# Substitutions in an antibody Fv directed at an HK97 gp10 family phage protein

Target, a phage protein of the HK97 gp10 family (possibly one domain of it): MKMSDYLRQGKSENYQDAEAKGLLKAGEVAALLTKQFKTKILAKELSVFATEWHHAGVFAGSRNGKLIGRKVYFFAAADVQHISLEKILANREKAAAKPPVDNTPVQGWYTQFFRMTDPVTRRNISKPFIGIYKGPASKAPKGFKALADDAFEAAEKLRGKELKPGESPRF

Starting Fv, with the heavy and light chains each numbered sequentially: VH: QVQLQESGPGLVKPSQTLSLTCSFSGFSLNDALIAIGWIRQPSGKGLEWLAHIYSKGITNYNPSLKSRLTISKDTSKNQVSLKITSVTAADTAVYFCARDLVKKMNFDSWGQGTLVTVSS VL: DIQMTQSTSSLSASVGDRVTITCRASQSIDSKLNWYQQKPGKAVKLLIYWASTLQSGVPSRFSGSGSGTDYTLTISSLQQEDFATYFCQQDYSNPETFGQGTKLEIK

The two are predicted to dock like this:
Amino acid sequence: MKMSDYLRQGKSENYQDAEAKGLLKAGEVAALLTKQFKTKILAKELSVFATEWHHAGVFAGSRNGKLIGRKVYFFAAADVQHISLEKILANREKAAAKPPVDNTPVQGWYTQFFRMTDPVTRRNISKPFIGIYKGPASKAPKGFKALADDAFEAAEKLRGKELKPGESPRF
Amino acid sequence: QVQLQESGPGLVKPSQTLSLTCSFSGFSLNDALIAIGWIRQPSGKGLEWLAHIYSKGITNYNPSLKSRLTISKDTSKNQVSLKITSVTAADTAVYFCARDLVKKMNFDSWGQGTLVTVSS
Amino acid sequence: DIQMTQSTSSLSASVGDRVTITCRASQSIDSKLNWYQQKPGKAVKLLIYWASTLQSGVPSRFSGSGSGTDYTLTISSLQQEDFATYFCQQDYSNPETFGQGTKLEIK
């Protein structure tokens, strides 16, 4: 069974719930704060201000292929009312002063979990799949295991394969 | 057709609370980037922005008046209200409500205004 | 607060004249400047936003220009219905502020 068989098109239930509750999207909040503070505020600057956040993936993999989606942040109007320009500017200064991230290129694999509904039992379950990562060391997934080139090529061919109970793949 | 109309008491005594209502039609406050604002004009003088409220309830106030102002909305009635506490003769003015477009940063549609006089 | 100054409080002109109304900000406002028309007992009308962009439904004889601190509204051929008071307004800094107005009167 491939991960693609679990994909659904359209907005997630969490995204629809946030819309039904009348929550604001980060882009809308950025526009409101830009007007309020009279300086450009970017949506990417706002995730740190959510005390409770609603996020939703829009799974754009319309095929039974990959679970793909982006995190979308939502805000209650009350939370937006307390965002200050001083805090935004302070976070910009911290970001500019941040130590260099570890950009060492790494490649390897990890156990990727997806939550789904078992079609037989109708229960929510979490199934493990082979996930692949190639990129900066600082962004490697939890449980990442580095692989040399030959082993990485072998693991890459198994991307998205479901792991059986007790299976420990070797590359 | 976008239309806005103000209503108010006409005459208010000093130290009392002034209450104003803006009724609007031809649009709704569904878009989070649209607001209703209040602007006033004393006789023979310039315009002064007071406050605005967005469809999702976010409010902004003129800092010089913030302690005396309360703006609110009733979405089911397509109305926005403004209260000004502890009024004085300086609050005598024509009061306008207007639609405020966040992305264009302007007041694109106005009511005709309502005169409020503060007098003993 | 940014002060908006319209140096002329009243201006007399005849139908067909070219009229220029000026507005000066106490600091640079990056073309965040609107122009409004006000007639007694009528709703205020937006004419120009972002210094030079004509609002939908406004006649093409109206135009705006300027940058920094100095802005102008121009009426290229004055019509009878253009006799009104004109206000500039900045939306660069809170609070938004208005000029005191320029009354355009028939000569």

All structures and binding outcomes described here were computed predictions, not measurements.

## CDR-H1 and CDR-H2

The first variant, heavy N60S in CDR-H2, ranked about level with the starting design. The asparagine had only grazed target Q36, and the shorter serine did the same. Exchanging one small polar side chain for another altered little at this marginal contact, and N60 was retained.

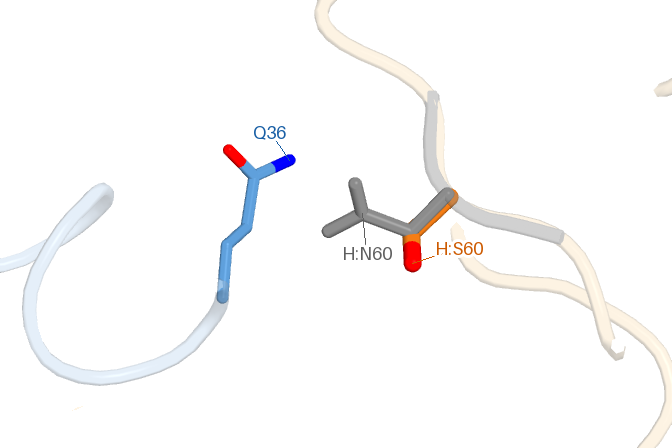
Heavy N60S beside target Q36, with the old side chain in gray, the new one in orange and the target in blue. In every panel, a dashed line is a polar contact in that particular model; the text follows the consensus of the predictions, so the two can differ.

Heavy H52F, also in CDR-H2, left the ranking essentially unchanged. The histidine had made only a glancing contact with target K35, whereas the phenylalanine lay against it. A nonpolar ring can cover the hydrocarbon stem of a lysine, but the closer contact brought no evident benefit, and the substitution was not kept.

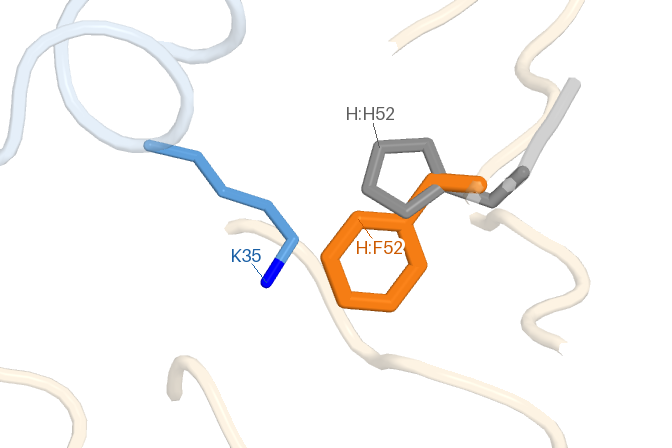
Heavy H52F beside target K35.

With heavy A35L in CDR-H1, the design ranked far higher. The alanine had no consistent contact with the target, while the leucine reached target K35. Nearby, heavy Y54 gained contact with target L24 and a hydrogen bond to target E28, and heavy K56 settled against E28, although heavy L33 lost contact with target L32. The larger aliphatic side chain probably filled space beside the lysine stem, and the neighbouring adjustments may also have helped. This variant became the best design so far.

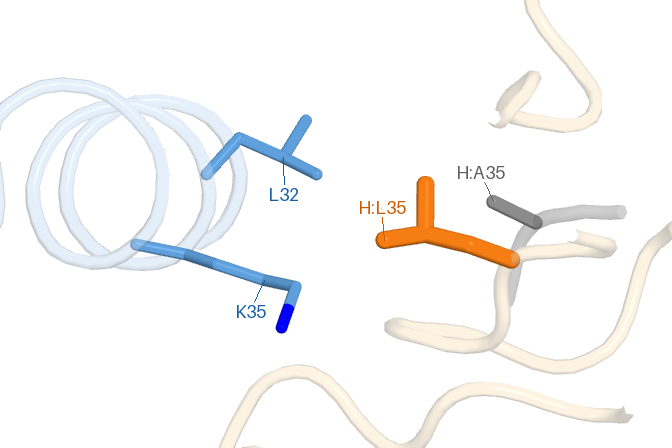
Heavy A35L with target L32 and K35.

## The light-chain loops and heavy position 54

Light D91N in CDR-L3 was predicted to bind far worse than the best design so far. The aspartate had formed salt bridges with target K35 and K38. Asparagine has nearly the same shape but no charge, so the loss of an acidic group near two lysines was a plausible cause. The variant could not be placed reliably on the target, which left its contacts unknown, and it was discarded.

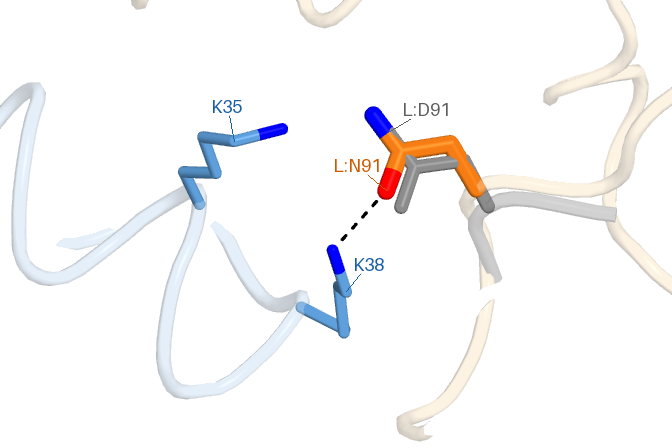
Light D91N with target K35 and K38.

Heavy Y54N in CDR-H2 ranked higher and was carried forward. The tyrosine had rested against target L24 and L32 and hydrogen-bonded to target E28, whereas the asparagine only brushed L32. Heavy K56 also lost its packing and salt bridge with target E28. In exchange, heavy L33 regained target L32, and light N94 came against target K38. Removing the bulky ring may have let the surrounding loops seat more comfortably, outweighing the contacts given up.

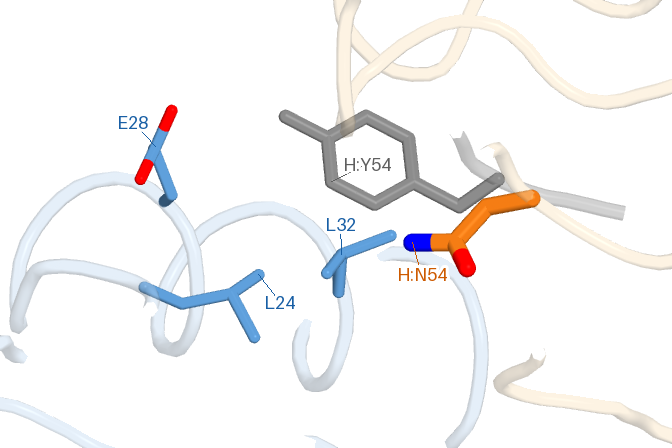
Heavy Y54N with target L24, E28 and L32.

The pairing of light S31H in CDR-L1 with light T53N in CDR-L2 ranked lower. Neither position engaged the target consistently before or after the change, so the contacts did not explain the decline. Both substitutions were dropped.

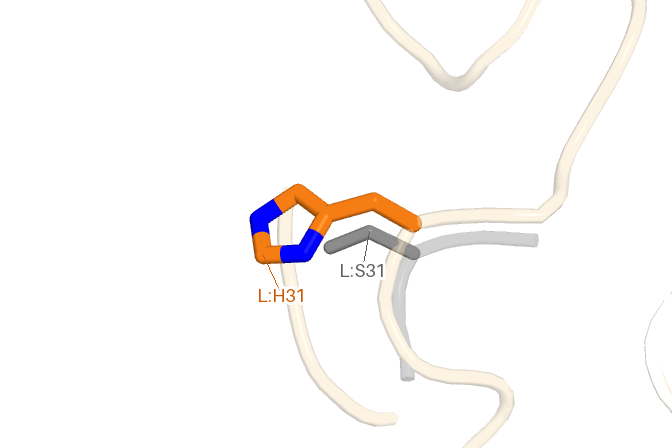
Light S31H, with no target residue near enough to be drawn.

Light D91W and light Y92E, made together in CDR-L3, gave a variant that was predicted to bind better. Position 91 lost its salt bridges to target K35 and K38, and the tryptophan only skimmed K38. Position 92 stayed at the fringe of that lysine as either tyrosine or glutamate. Elsewhere in the loop, light N94 gained a hydrogen bond to target K38, and light E96 packed against it.

The salt bridges from light D91 were therefore dispensable in this setting, despite the result with D91N. The new glutamate may have preserved the loop's negative charge, or the tryptophan may have repositioned its neighbours, but neither substitution was tested alone. Both entered the best design so far, alongside heavy A35L and Y54N.

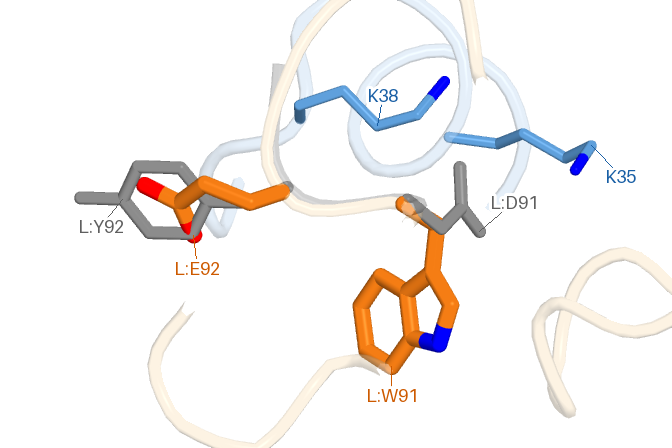
Light D91W and Y92E with target K35 and K38.

## Contacts along the target helix around K35

A variant combining heavy V102Y in CDR-H3 with light N94D in CDR-L3 ranked far lower and was not kept. The valine had nestled against target A31, L32 and K35, while the asparagine had hydrogen-bonded to target K38 and the backbone of target Q36. No dependable model of the new complex emerged. Tyrosine may have been too large for the valine's place on the helix, and aspartate lacks the amide hydrogen-bond donor of asparagine. Either change, or both, could have been responsible.

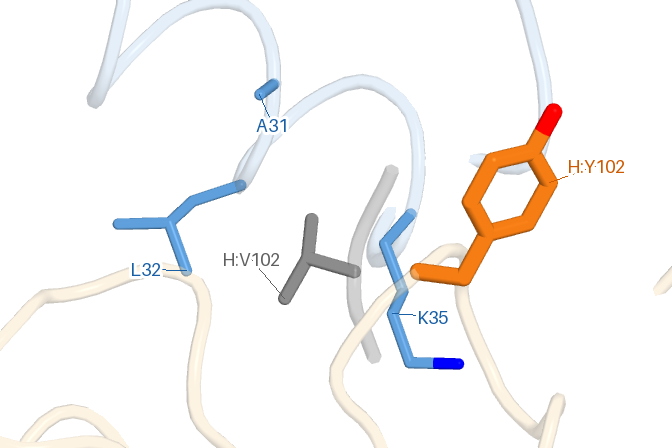
Heavy V102Y, laid onto the earlier design's pose, with target A31, L32 and K35.

Heavy N60H made no appreciable difference to the ranking. In the best design so far, the asparagine lay against target Q36, and the histidine kept that contact while adding a hydrogen bond. Such a bond can yield little when it merely replaces one to water. Together with the serine result, this suggested a position tolerant of different polar residues, and N60 stayed.

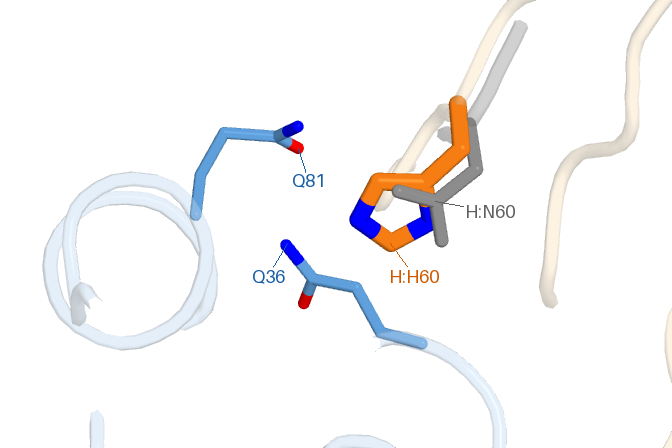
Heavy N60H with target Q36 and Q81.

When heavy L35F in CDR-H1 was combined with heavy M105L in CDR-H3, predicted binding was far worse. The phenylalanine contacted target L32 instead of target K35. At heavy position 105, the methionine had spanned target T34 and K35, but the leucine reached only K35. CDR-H2 also loosened: heavy I58 lost target V80, heavy T59 lost its backbone hydrogen bond to target Q81, and heavy N60 lost target Q36. The altered side-chain shapes may have shifted the heavy chain on the helix, although their separate effects could not be resolved. Neither was adopted.

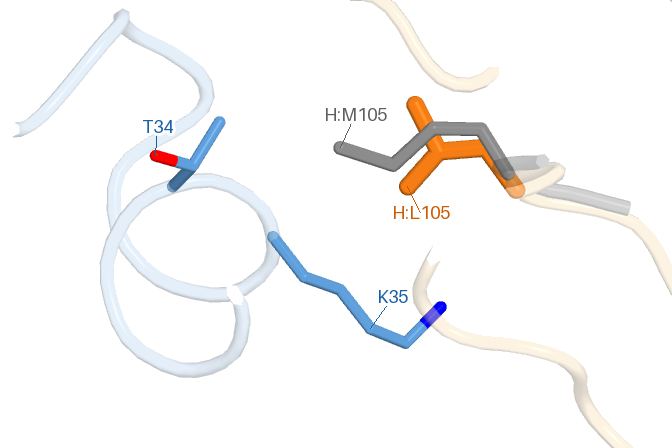
Heavy M105L with target T34 and K35.

## The CDR-H2 edge, CDR-H1 and CDR-L3

Heavy I58P in CDR-H2 ranked far worse than the best design so far. The proline touched the same target residues as the isoleucine, namely L24, A77 and V80. However, heavy K56 moved its hydrogen bond from the backbone of target G22 to that of target L23 and formed a salt bridge with target E28, which heavy A32 now also contacted. These changes did not readily account for so large a drop. Proline restricts the backbone and lacks an amide hydrogen, so it may have strained the loop. I58 was retained.

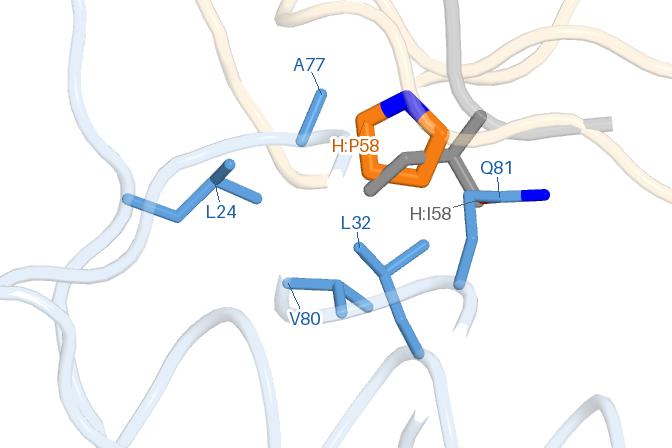
Heavy I58P with target L24, L32, A77, V80 and Q81.

The reversion heavy L35A ranked lower. The leucine had lain along target K35, and the alanine again made no lasting contact with the target. This supported the inference that a methyl group was too short to reach the lysine, even after the changes in CDR-H2 and CDR-L3. The leucine was kept.

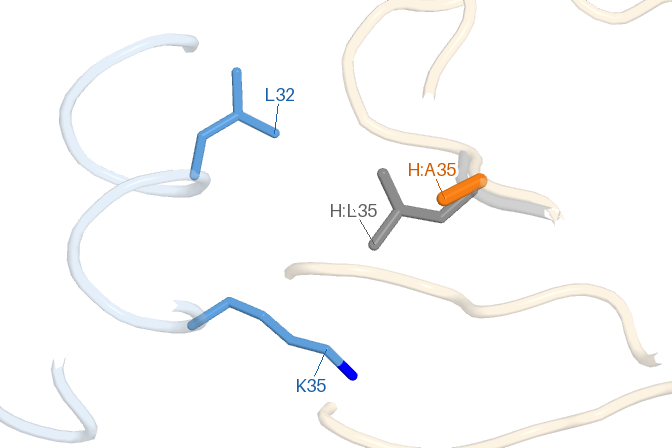
Heavy L35A with target L32 and K35.

The variant carrying heavy N54F was predicted to bind worse. Where the asparagine had lightly touched target L24 and L32, the phenylalanine pressed against target L32 and K35. Heavy A32 gained contact with target E28, but heavy K56 lost its hydrogen bond to the backbone of target G22. Both aromatic residues tried at position 54 thus ranked below asparagine despite closer packing, which suggested that a ring there disturbed the fit of nearby residues. N54 remained in place.

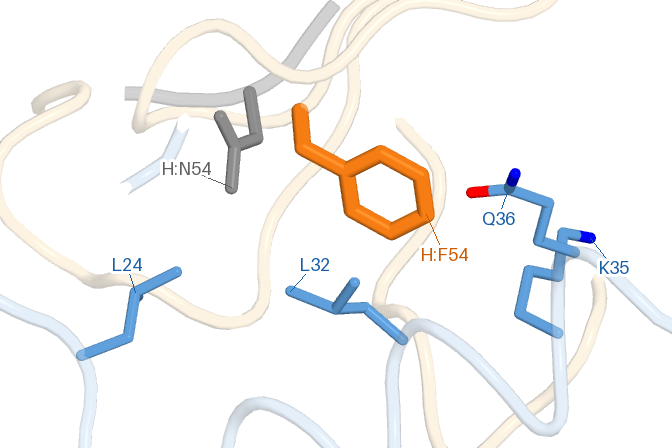
Heavy N54F with target L24, L32, K35 and Q36.

Light N94P in CDR-L3 lowered the ranking sharply. The proline still lay against target K38, but the asparagine's hydrogen bonds to that lysine and to the backbone of target Q36 were gone. Nonpolar contact was apparently a poor replacement for them, and the rigid ring may also have reshaped the loop. The substitution was rejected.

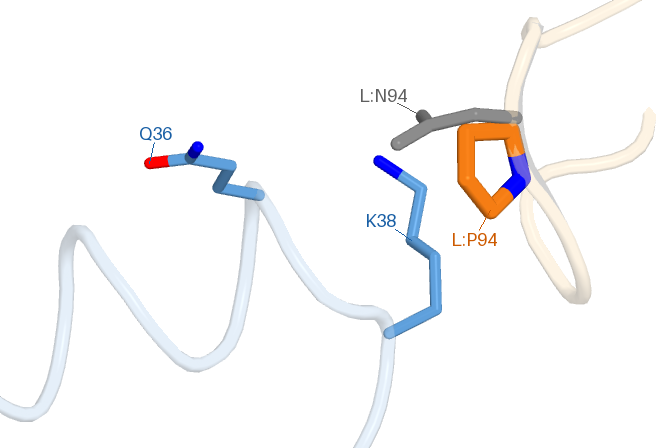
Light N94P with target Q36 and K38.

Heavy L35A together with heavy G57D in CDR-H2 ranked worse, and neither was carried forward. Position 35 once more lost its contact with target K35. The glycine had been just within reach of target Q81, whereas the aspartate had no regular partner on the target. Because L35A alone had produced a comparable decline, there was no clear sign of a separate effect from G57D.

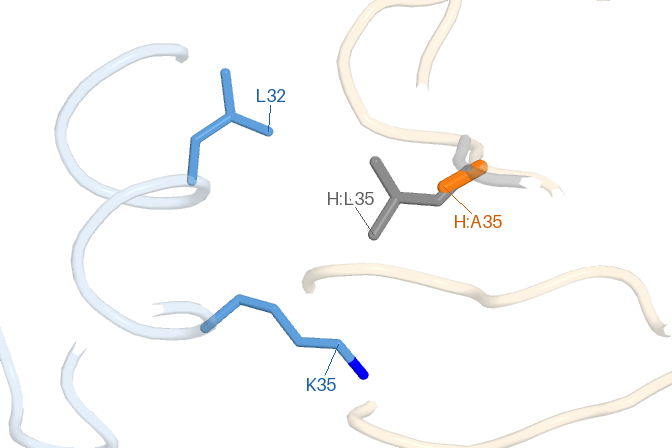
Heavy L35A, from the paired variant, with target L32 and K35.

Heavy L33E in CDR-H1 with heavy D100Q in CDR-H3 was predicted to bind far worse. The leucine had covered target E28, A31 and L32, and the aspartate had formed a salt bridge with target K35. The variant's placement was too uncertain for new contacts to be assigned. Glutamate would bring a negative charge onto a largely nonpolar patch beside target E28, and glutamine would remove a charged partner of target K35. Either could have contributed, and both were discarded.

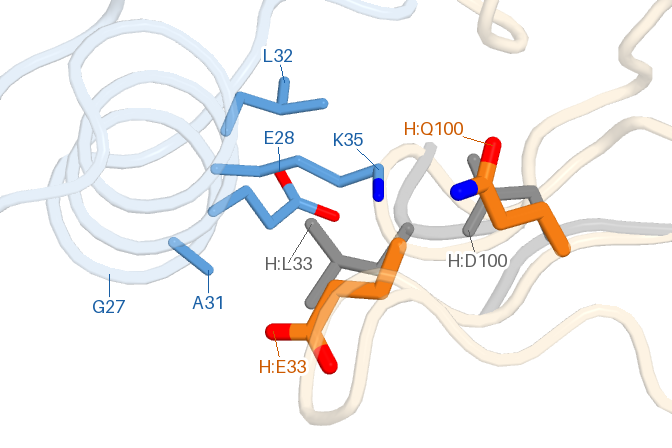
Heavy L33E and D100Q, laid onto the earlier design's pose, with target G27, E28, A31, L32 and K35.

## The interface as a whole

The best design overall carried heavy A35L and Y54N with light D91W and Y92E. It ranked far higher than the starting Fv, and its interface was predicted with confidence.

Final sequence: VH: QVQLQESGPGLVKPSQTLSLTCSFSGFSLNDALILIGWIRQPSGKGLEWLAHINSKGITNYNPSLKSRLTISKDTSKNQVSLKITSVTAADTAVYFCARDLVKKMNFDSWGQGTLVTVSS VL: DIQMTQSTSSLSASVGDRVTITCRASQSIDSKLNWYQQKPGKAVKLLIYWASTLQSGVPSRFSGSGSGTDYTLTISSLQQEDFATYFCQQWESNPETFGQGTKLEIK

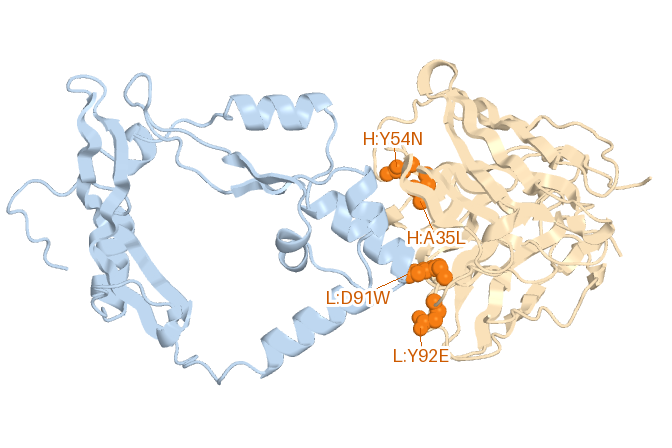
The final complex, with the target in pale blue, the Fv in pale orange and the side chains that differ from the start as orange spheres.

The predictions favored a binder that covered the target helix from E28 to K35 with nonaromatic, hydrophobic side chains, here heavy L33, L35, V102 and M105. The evidence was clearest for leucine at heavy 35, which outranked alanine in both directions of exchange. The favored design also gave the target's lysines acidic partners, with heavy D100 meeting K35 and light E96 meeting both K35 and K38. Light N94 supplied hydrogen bonds to target Q36 and K38, and light W91 and E92 were favored as a pair.

In CDR-H2, the preferred arrangement had a small polar residue at heavy 54 and an isoleucine at heavy 58 against target L24, A77 and V80. Hydrogen bonds ran from heavy K56 to the backbone of target G22 and from the backbone of heavy T59 to target Q81. Heavy positions 52 and 60 tolerated the replacements tried.

The predictions disfavored proline at heavy 58 or light 94, aromatic rings at heavy 54, and light D91N on its own. With less certainty, because the substitutions came in pairs, they also argued against aromatic bulk at heavy 35 or 102, acidic residues at heavy 33 or light 94, and loss of the charge at heavy 100.